# Designing a nanobody against the protease Prp

The target is the ribosomal processing cysteine protease Prp: MIQATFIRRKGILESVELTGHAGSGEYGFDIVCAAVSTLSMNLVNALEVLADCTVSLQMDEFDGGYMKIDLSYITNKSDEKVQLLFEAFLLGITNLAENSPEFVTAKIMTQ

The starting nanobody is: EVQLLESGGGLVQAGDSLRLSCAASGRTLRYYVVGWFRQAPGKEREFVAAIGLFGGSTYYADSVKGRFTISRDNAKNTVYLQMNSLKPEDTAIYYCAAINDIKDDDFSSESQYQYWGQGTQVTVSS

A model of the two together, with the target as the first chain:
Amino acid sequence: MIQATFIRRKGILESVELTGHAGSGEYGFDIVCAAVSTLSMNLVNALEVLADCTVSLQMDEFDGGYMKIDLSYITNKSDEKVQLLFEAFLLGITNLAENSPEFVTAKIMTQ
Amino acid sequence: EVQLLESGGGLVQAGDSLRLSCAASGRTLRYYVVGWFRQAPGKEREFVAAIGLFGGSTYYADSVKGRFTISRDNAKNTVYLQMNSLKPEDTAIYYCAAINDIKDDDFSSESQYQYWGQGTQVTVSS
Repeated sequence: MIQATFIRRKGILESVELTGHAGSGEYGFDIVCAAVSTLSMNLVNALEVLADCTVSLQMDEFDGGYMKIDLSYITNKSDEKVQLLFEAFLLGITNLAENSPEFVTAKIMTQ
Repeated sequence: EVQLLESGGGLVQAGDSLRLSCAASGRTLRYYVVGWFRQAPGKEREFVAAIGLFGGSTYYADSVKGRFTISRDNAKNTVYLQMNSLKPEDTAIYYCAAINDIKDDDFSSESQYQYWGQGTQVTVSS
């Protein structure tokens, strides 16, 4: 099961933590894992290249996969471009969770 | 955990060029901010240059702007520091360092860097 947990503070998306997206050899699940990984790396790359936003990226590909993308300490996190890119990622993950509920859950923690 | 190894140091003449390499093992460097620091004899270690994730934004100390270029080759898991127009005051041990848990977006801050190489000596004679 892939779990995505977003943190939104005062209307600003600040982080996402992803677990369980390492491939298992199971058909269907591995396709969804690849989709999550691709969307996540696209977010990081787009933030760096298109929005001049270097994020904190923590990854561990062992034991089911782990990734945390974190803007909490980033000066330009509230820039329109930064939030648009992050909201597009949230939309993509939410759509995956709706279409593949057996493989993906998504949660937004508002603080 | 990422392990860093610098190479490419040596003795050169003022005006020469030299390219340092920071090769990584254990983890891919594309997910890290990578910085170069240097320490001259009797001085504190100082920031030289840094490069963002995936070869993104670059940052330079004023003393090296226009002369030094930081770059990355993600296929080789290596970051380079191209040093042109070298001066005797560039003489130092050069250290490669990396961050993946960013707590401040001032990448010139040495205290943020979690992983360090052992250093490579650069000596520029007049």

Residues are numbered sequentially along each chain, not by an antibody scheme. All structures and binding outcomes here come from computation, not experiment.

The site on Prp runs from a helix bearing M41, V44, N45 and E48, through a loop around T54, into a strand from S56 to M59, with Y73 to T75 alongside. The nanobody's CDR1 meets the helix and strand, CDR2 the helix and loop, and CDR3 mainly the strand and Y73 to T75. Each trial mutates the best nanobody so far, called the parent.

## 1. R30G, G56A, S57I

What happens if CDR2 becomes more hydrophobic while CDR1 loses an arginine? R30 has no lasting contact, G56 grazes target E48, and S57 hydrogen-bonds to target E48 and D52.

The mutations are predicted to strengthen binding, and this design becomes the parent. A56 rests against target E48 and V49, with a backbone hydrogen bond to E48, while I57 lies against E48 and D52. G30 stays clear. Closer packing plausibly helps, since even acidic side chains have nonpolar stems.

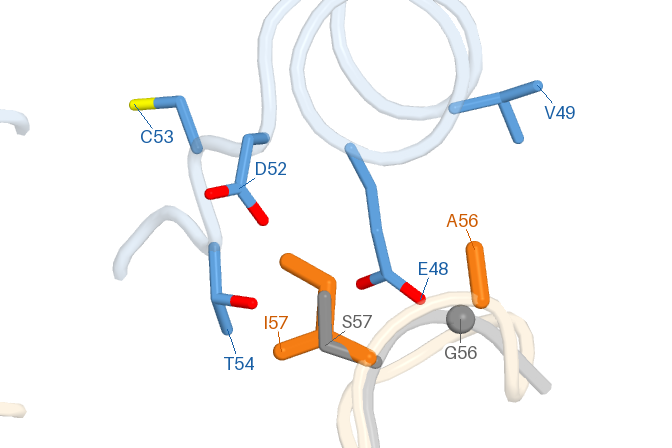
S57I and G56A beside target E48, V49 and D52, with old side chains gray, new ones orange and target residues blue. Each close-up shows one of several predicted models, with close polar atoms joined by dashes; the description keeps to bonds found in a majority of the models.

## 2. A56G, I57L

Can glycine and leucine do the same work? A56 touches target E48 and V49, and I57 touches E48 and D52.

This pair is predicted to weaken binding, so the parent stays. G56 only brushes target E48, binder L57 keeps just D52, and binder F54 loses its contacts with N45 and E48. A looser hold on the helix is the likely cost.

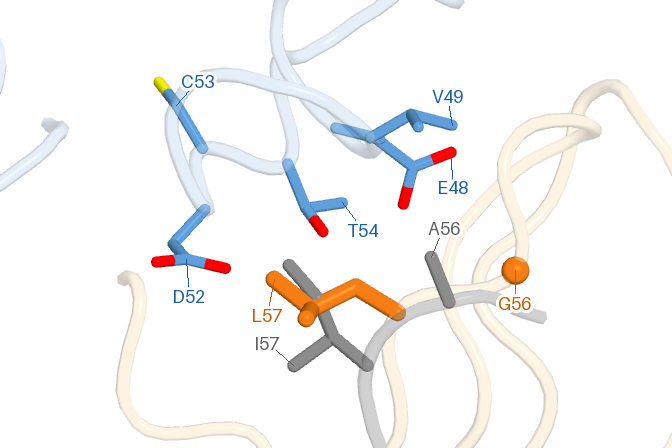
I57L and A56G near target E48, V49 and D52.

## 3. G52S, L53F, I102M

What do these changes across CDR2 and CDR3 bring? G52 skims target E48 and T54. L53 touches target L57 and hydrogen-bonds through its backbone to E48, while I102 lies against target S56 with a backbone hydrogen bond.

Together they are predicted to weaken binding and are dropped. Yet S52 gains a hydrogen bond to target E48, F53 adds T54 and V55, and M102 adds T54. Binder K103 does leave target Y73, but the contacts offer no clear explanation.

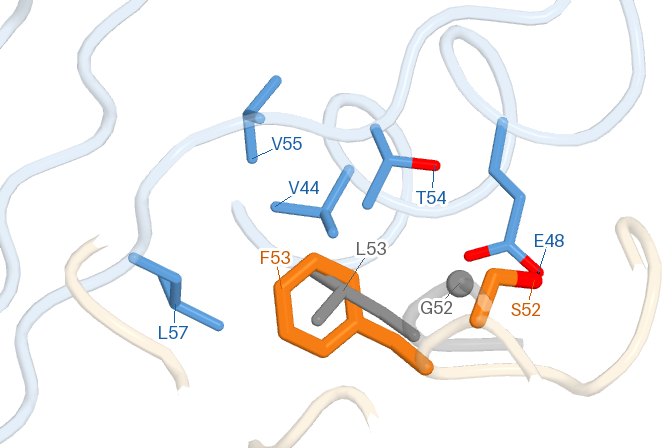
L53F and G52S among target E48, T54, V55 and L57.

## 4. F54P, G55R

How does the tip of CDR2 take proline and arginine? F54 covers target V44, N45 and E48, and both it and G55 make backbone hydrogen bonds to E48.

The change is predicted to weaken binding greatly, leaving no reliable docked model, and the parent stands. Proline lacks both the aromatic ring and the backbone NH, and arginine may strain a turn suited to glycine.

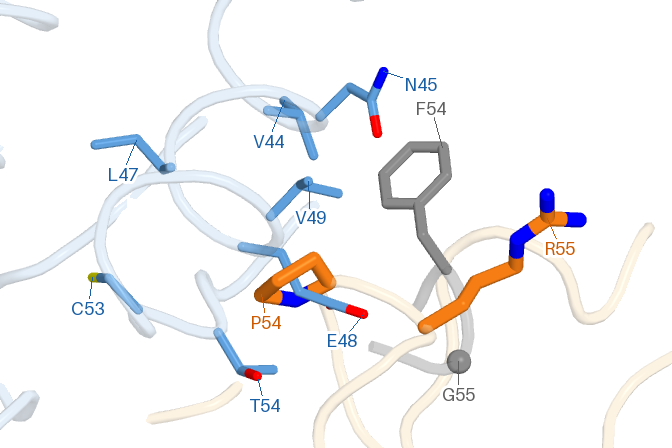
F54P and G55R laid onto the parent's pose, near target V44, N45 and E48.

## 5. R27I, S109T

What about the edges of the interface? R27 in CDR1 hydrogen-bonds to the backbone of target M59, while S109 in CDR3 has no regular partner.

These mutations are predicted to strengthen binding and are carried forward. Neither new residue holds a contact. Binder N100 gains a hydrogen bond to the backbone of target L57, and binder D101 loses one to Q58. That exchange leaves the gain unexplained.

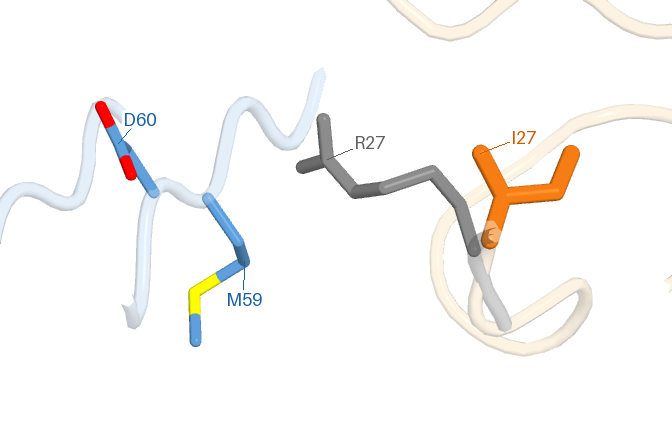
R27I near target M59 and D60.

## 6. G52V, L53S, A56I

Can bulk be redistributed within CDR2? G52 grazes target E48 and T54, L53 touches target E48 and L57, and A56 sits against E48 and V49.

The set is predicted to weaken binding sharply and is discarded, with no dependable placement found. Branched residues may crowd positions 52 and 56, while serine gives up leucine's hydrophobic surface.

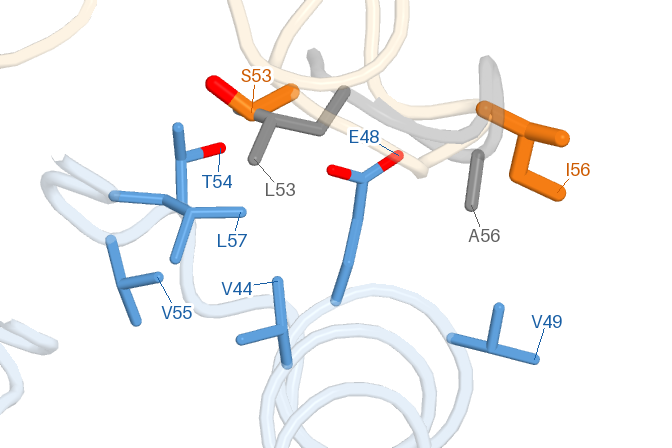
L53S and A56I overlaid on the parent's pose, beside target E48, V49 and L57.

## 7. Y31M, I57R, I102S

What follows from mutating every CDR at once? Y31 lies across target L57, M59 and E61. I57 meets target E48, D52 and C53, and I102 meets S56.

The result is predicted to weaken binding severely, with the docking left uncertain, so the parent remains. Arginine might seem suited to acidic neighbors, but losing an aromatic ring and both isoleucines probably costs too much packing.

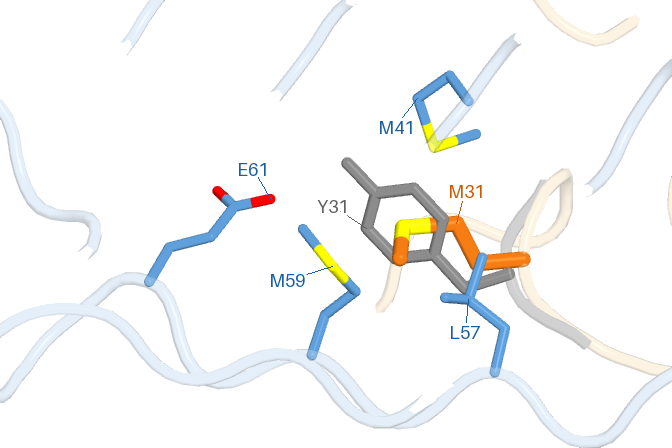
Y31M placed on the parent's pose, by target M41, L57, M59 and E61.

## 8. G52R, K103M, D105M

Suppose charge is added to CDR2 and removed from CDR3? G52 lies just within reach of target E48 and T54, and K103 leans on target Y73. D105 touches target I74 and T75, hydrogen-bonding to the side chain and backbone of T75.

This variant is predicted to weaken binding greatly and is set aside without a trustworthy pose. Methionine cannot reproduce aspartate's hydrogen bonds, and arginine may not fit at 52.

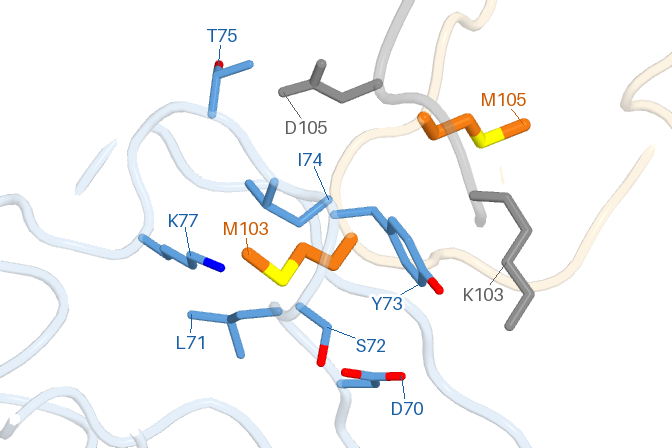
D105M and K103M on the parent's pose, near target Y73, I74 and T75.

## 9. G52S, I99L

How does serine at 52 fare with a different partner? G52 only brushes target E48 and T54, and I99 in CDR3 makes no sustained contact.

The pair is predicted to strengthen binding and gives the new parent. S52 hydrogen-bonds to target E48 and fits against T54, while L99 stays off the target. Binder F54 gains target M41, and binder I102 gains V55 and I74, though N100 loses its bond to target L57. Serine plausibly fills a small polar gap, which suggests that the loss in trial 3 came from its companions.

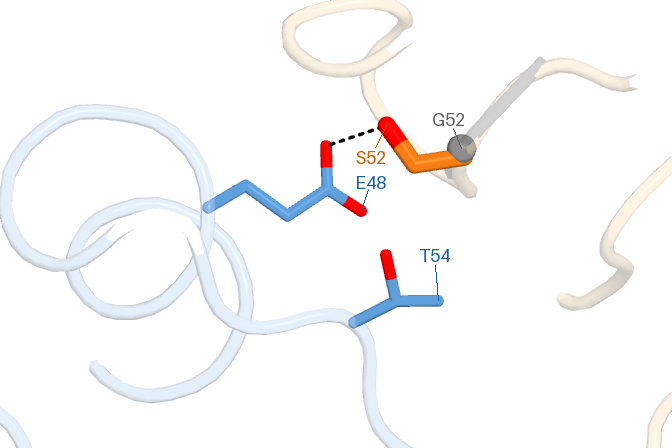
G52S beside target E48 and T54.

## 10. Y31F, S52N

Do chemically similar replacements matter? Y31 spans target M41, L57, M59 and E61, while S52 hydrogen-bonds to E48 and touches T54.

Modest as they look, they are predicted to weaken binding drastically, and neither is kept. No convincing complex emerges. Asparagine may be too large for the gap, or tyrosine's hydroxyl may matter.

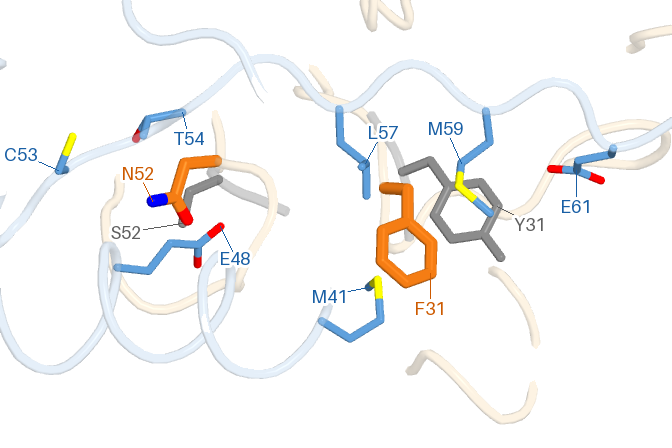
Y31F and S52N laid onto the parent's pose, near target M41, E48, T54 and M59.

## 11. N100W, K103Y

What would more aromatic rings do in CDR3? N100 skims target S56, L57 and Q58, and K103 rests on target Y73.

They are predicted to weaken binding by a wide margin, and the parent stays. The nanobody has no well-defined placement, perhaps because bulky rings push CDR3 away from the strand.

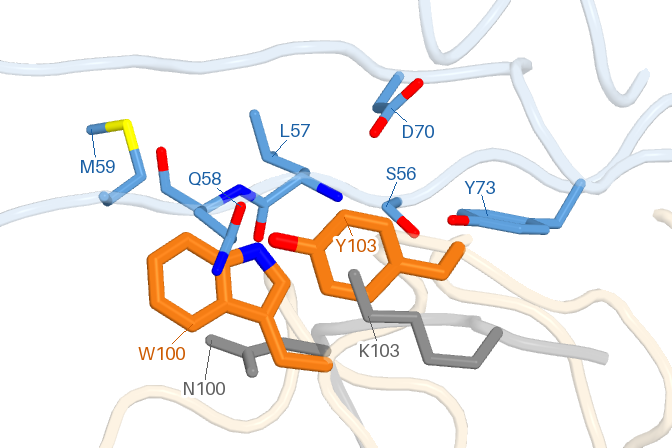
N100W and K103Y overlaid on the parent's pose, by target S56, Q58 and Y73.

## 12. Y31H, I57L, D101P

What if a smaller ring, an isomer and a proline arrive together? Y31 covers target M41, L57, M59 and E61, I57 touches target E48, D52 and C53, and D101 touches Q58.

The combination is predicted to weaken binding heavily and is dropped, its docking unresolved. Histidine offers less hydrophobic surface, and proline could distort CDR3. Leucine at 57 also featured in trial 2, but has not been tested alone.

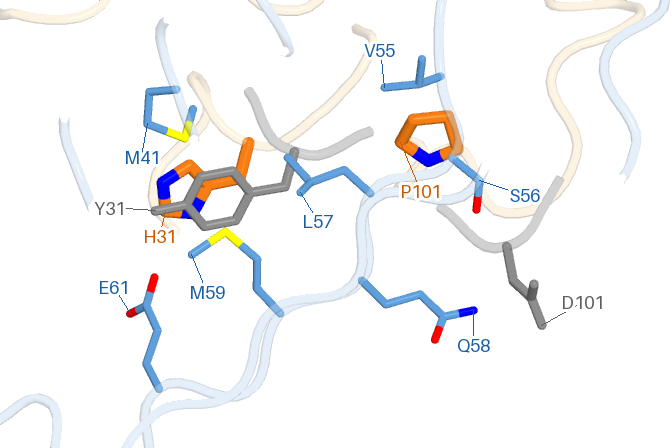
Y31H and D101P near target M41, L57, Q58 and M59.

## 13. I57H, D105H

Can histidine stand in for both isoleucine and aspartate? I57 lies against target E48, D52 and C53, while D105 touches I74 and hydrogen-bonds to T75.

These swaps are predicted to weaken binding greatly, so the parent holds. H57 hydrogen-bonds to the backbone of target E48 and keeps D52. H105 keeps target I74 but trades T75 for a bond to the backbone of T54. Binder F54, Y59 and D101 also lose contacts, so the new bonds apparently fail to compensate.

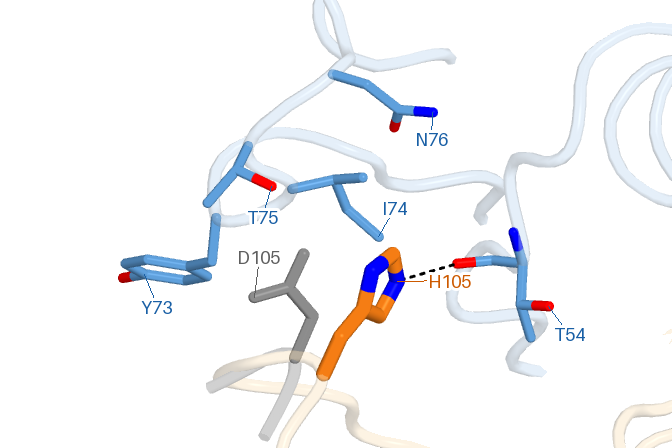
D105H among target T54, I74 and T75.

## 14. T28R, F54R, K103L

How do added arginines and a lost lysine play out? T28 hydrogen-bonds to target E61, F54 covers target M41, V44, N45 and E48, and K103 touches Y73.

The trio is predicted to weaken binding severely and is not retained. No pose can be trusted. Arginine is probably a poor match for the hydrophobic patch of target M41 and V44, although the other mutations may contribute.

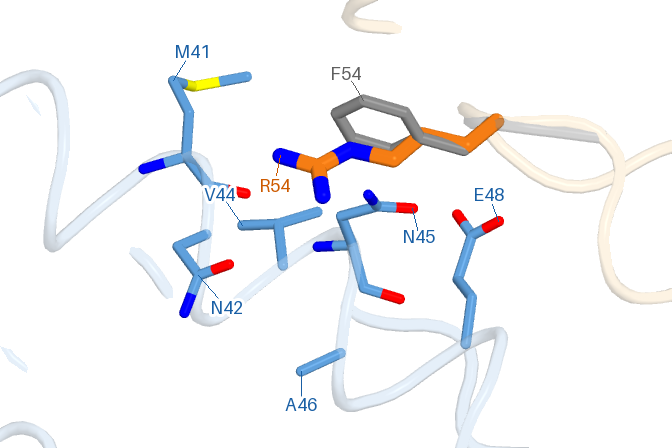
F54R placed on the parent's pose, against target M41, V44, N45 and E48.

## 15. D101A, K103F

What if nonpolar residues replace charges in CDR3? D101 sits against target Q58, and K103 against target Y73.

This is predicted to weaken binding sharply, with no credible docking, and the parent is unchanged. Phenylalanine could in principle stack on tyrosine, but this edge may prefer lysine's flexibility and charge.

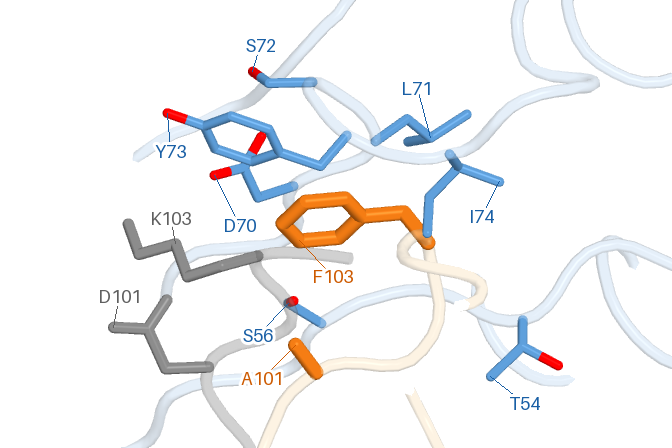
K103F and D101A on the parent's pose, near target S56 and Y73.

## 16. S52D, F54P

What do aspartate and proline do in CDR2? S52 hydrogen-bonds to target E48, and F54 lies along the target helix from M41 to E48.

They are predicted to weaken binding greatly and are left behind, with no settled pose. Aspartate likely repels target E48, and proline again removes the ring and backbone NH.

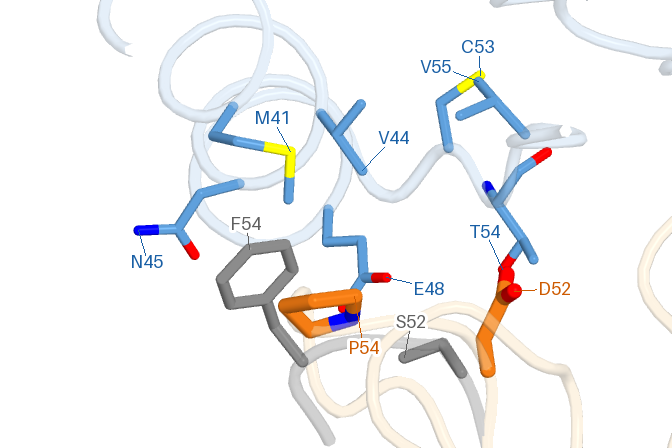
S52D and F54P laid onto the parent's pose, by target V44, E48 and T54.

## 17. G55H, N100L, F107Y

What comes of a histidine, a leucine and an extra hydroxyl? G55 makes a backbone hydrogen bond to target E48, N100 grazes S56 to Q58, and F107 touches target T54.

The mutations are predicted to weaken binding drastically, and the parent stands. The complex cannot be modelled with confidence. As in trial 4, replacing G55 may disturb the turn, though no single mutation can be blamed.

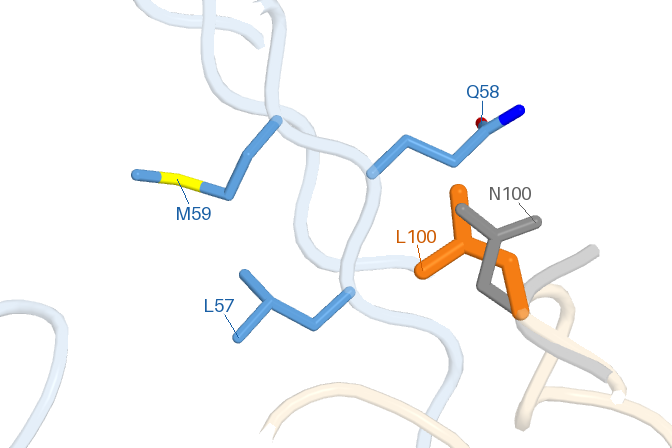
N100L overlaid on the parent's pose, beside target L57, Q58 and M59.

## What Prp asks of a binder

The best design comes from trial 9 and carries R27I, R30G, G52S, G56A, S57I, I99L and S109T. It has a confidently modelled interface and is predicted to bind far more strongly than the start.

Its sequence is: EVQLLESGGGLVQAGDSLRLSCAASGITLGYYVVGWFRQAPGKEREFVAAISLFGAITYYADSVKGRFTISRDNAKNTVYLQMNSLKPEDTAIYYCAALNDIKDDDFSTESQYQYWGQGTQVTVSS

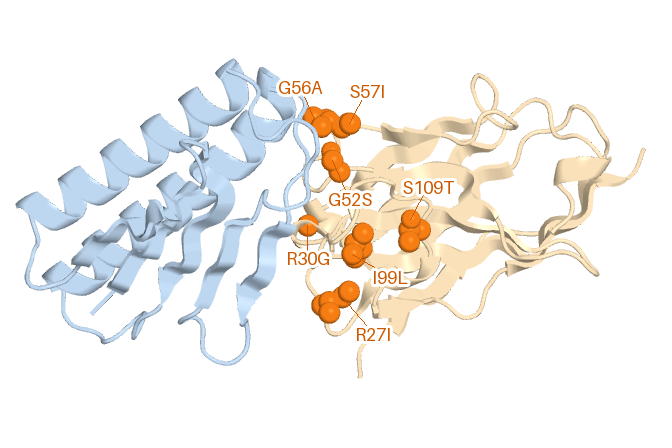
The final complex, with the target pale blue, the binder pale orange and side chains that differ from the start as orange spheres.

Every trial combines mutations, so preferences at single positions are inferences. The predictions favor a CDR2 that wraps target E48, with backbone hydrogen bonds from binder residues 53 to 56. They favor a small hydroxyl at 52, leucine at 53, an aromatic ring at 54 over target M41 and V44, glycine at 55, alanine at 56 and isoleucine at 57.

Elsewhere, they favor keeping binder Y31 over target L57 and M59, I102 against S56, K103 on Y73, and D105 hydrogen-bonded to T75. They disfavor designs with anything larger than serine at 52, proline or arginine at 54, bulky hydrophobic residues at 100, or uncharged replacements at 103 and 105.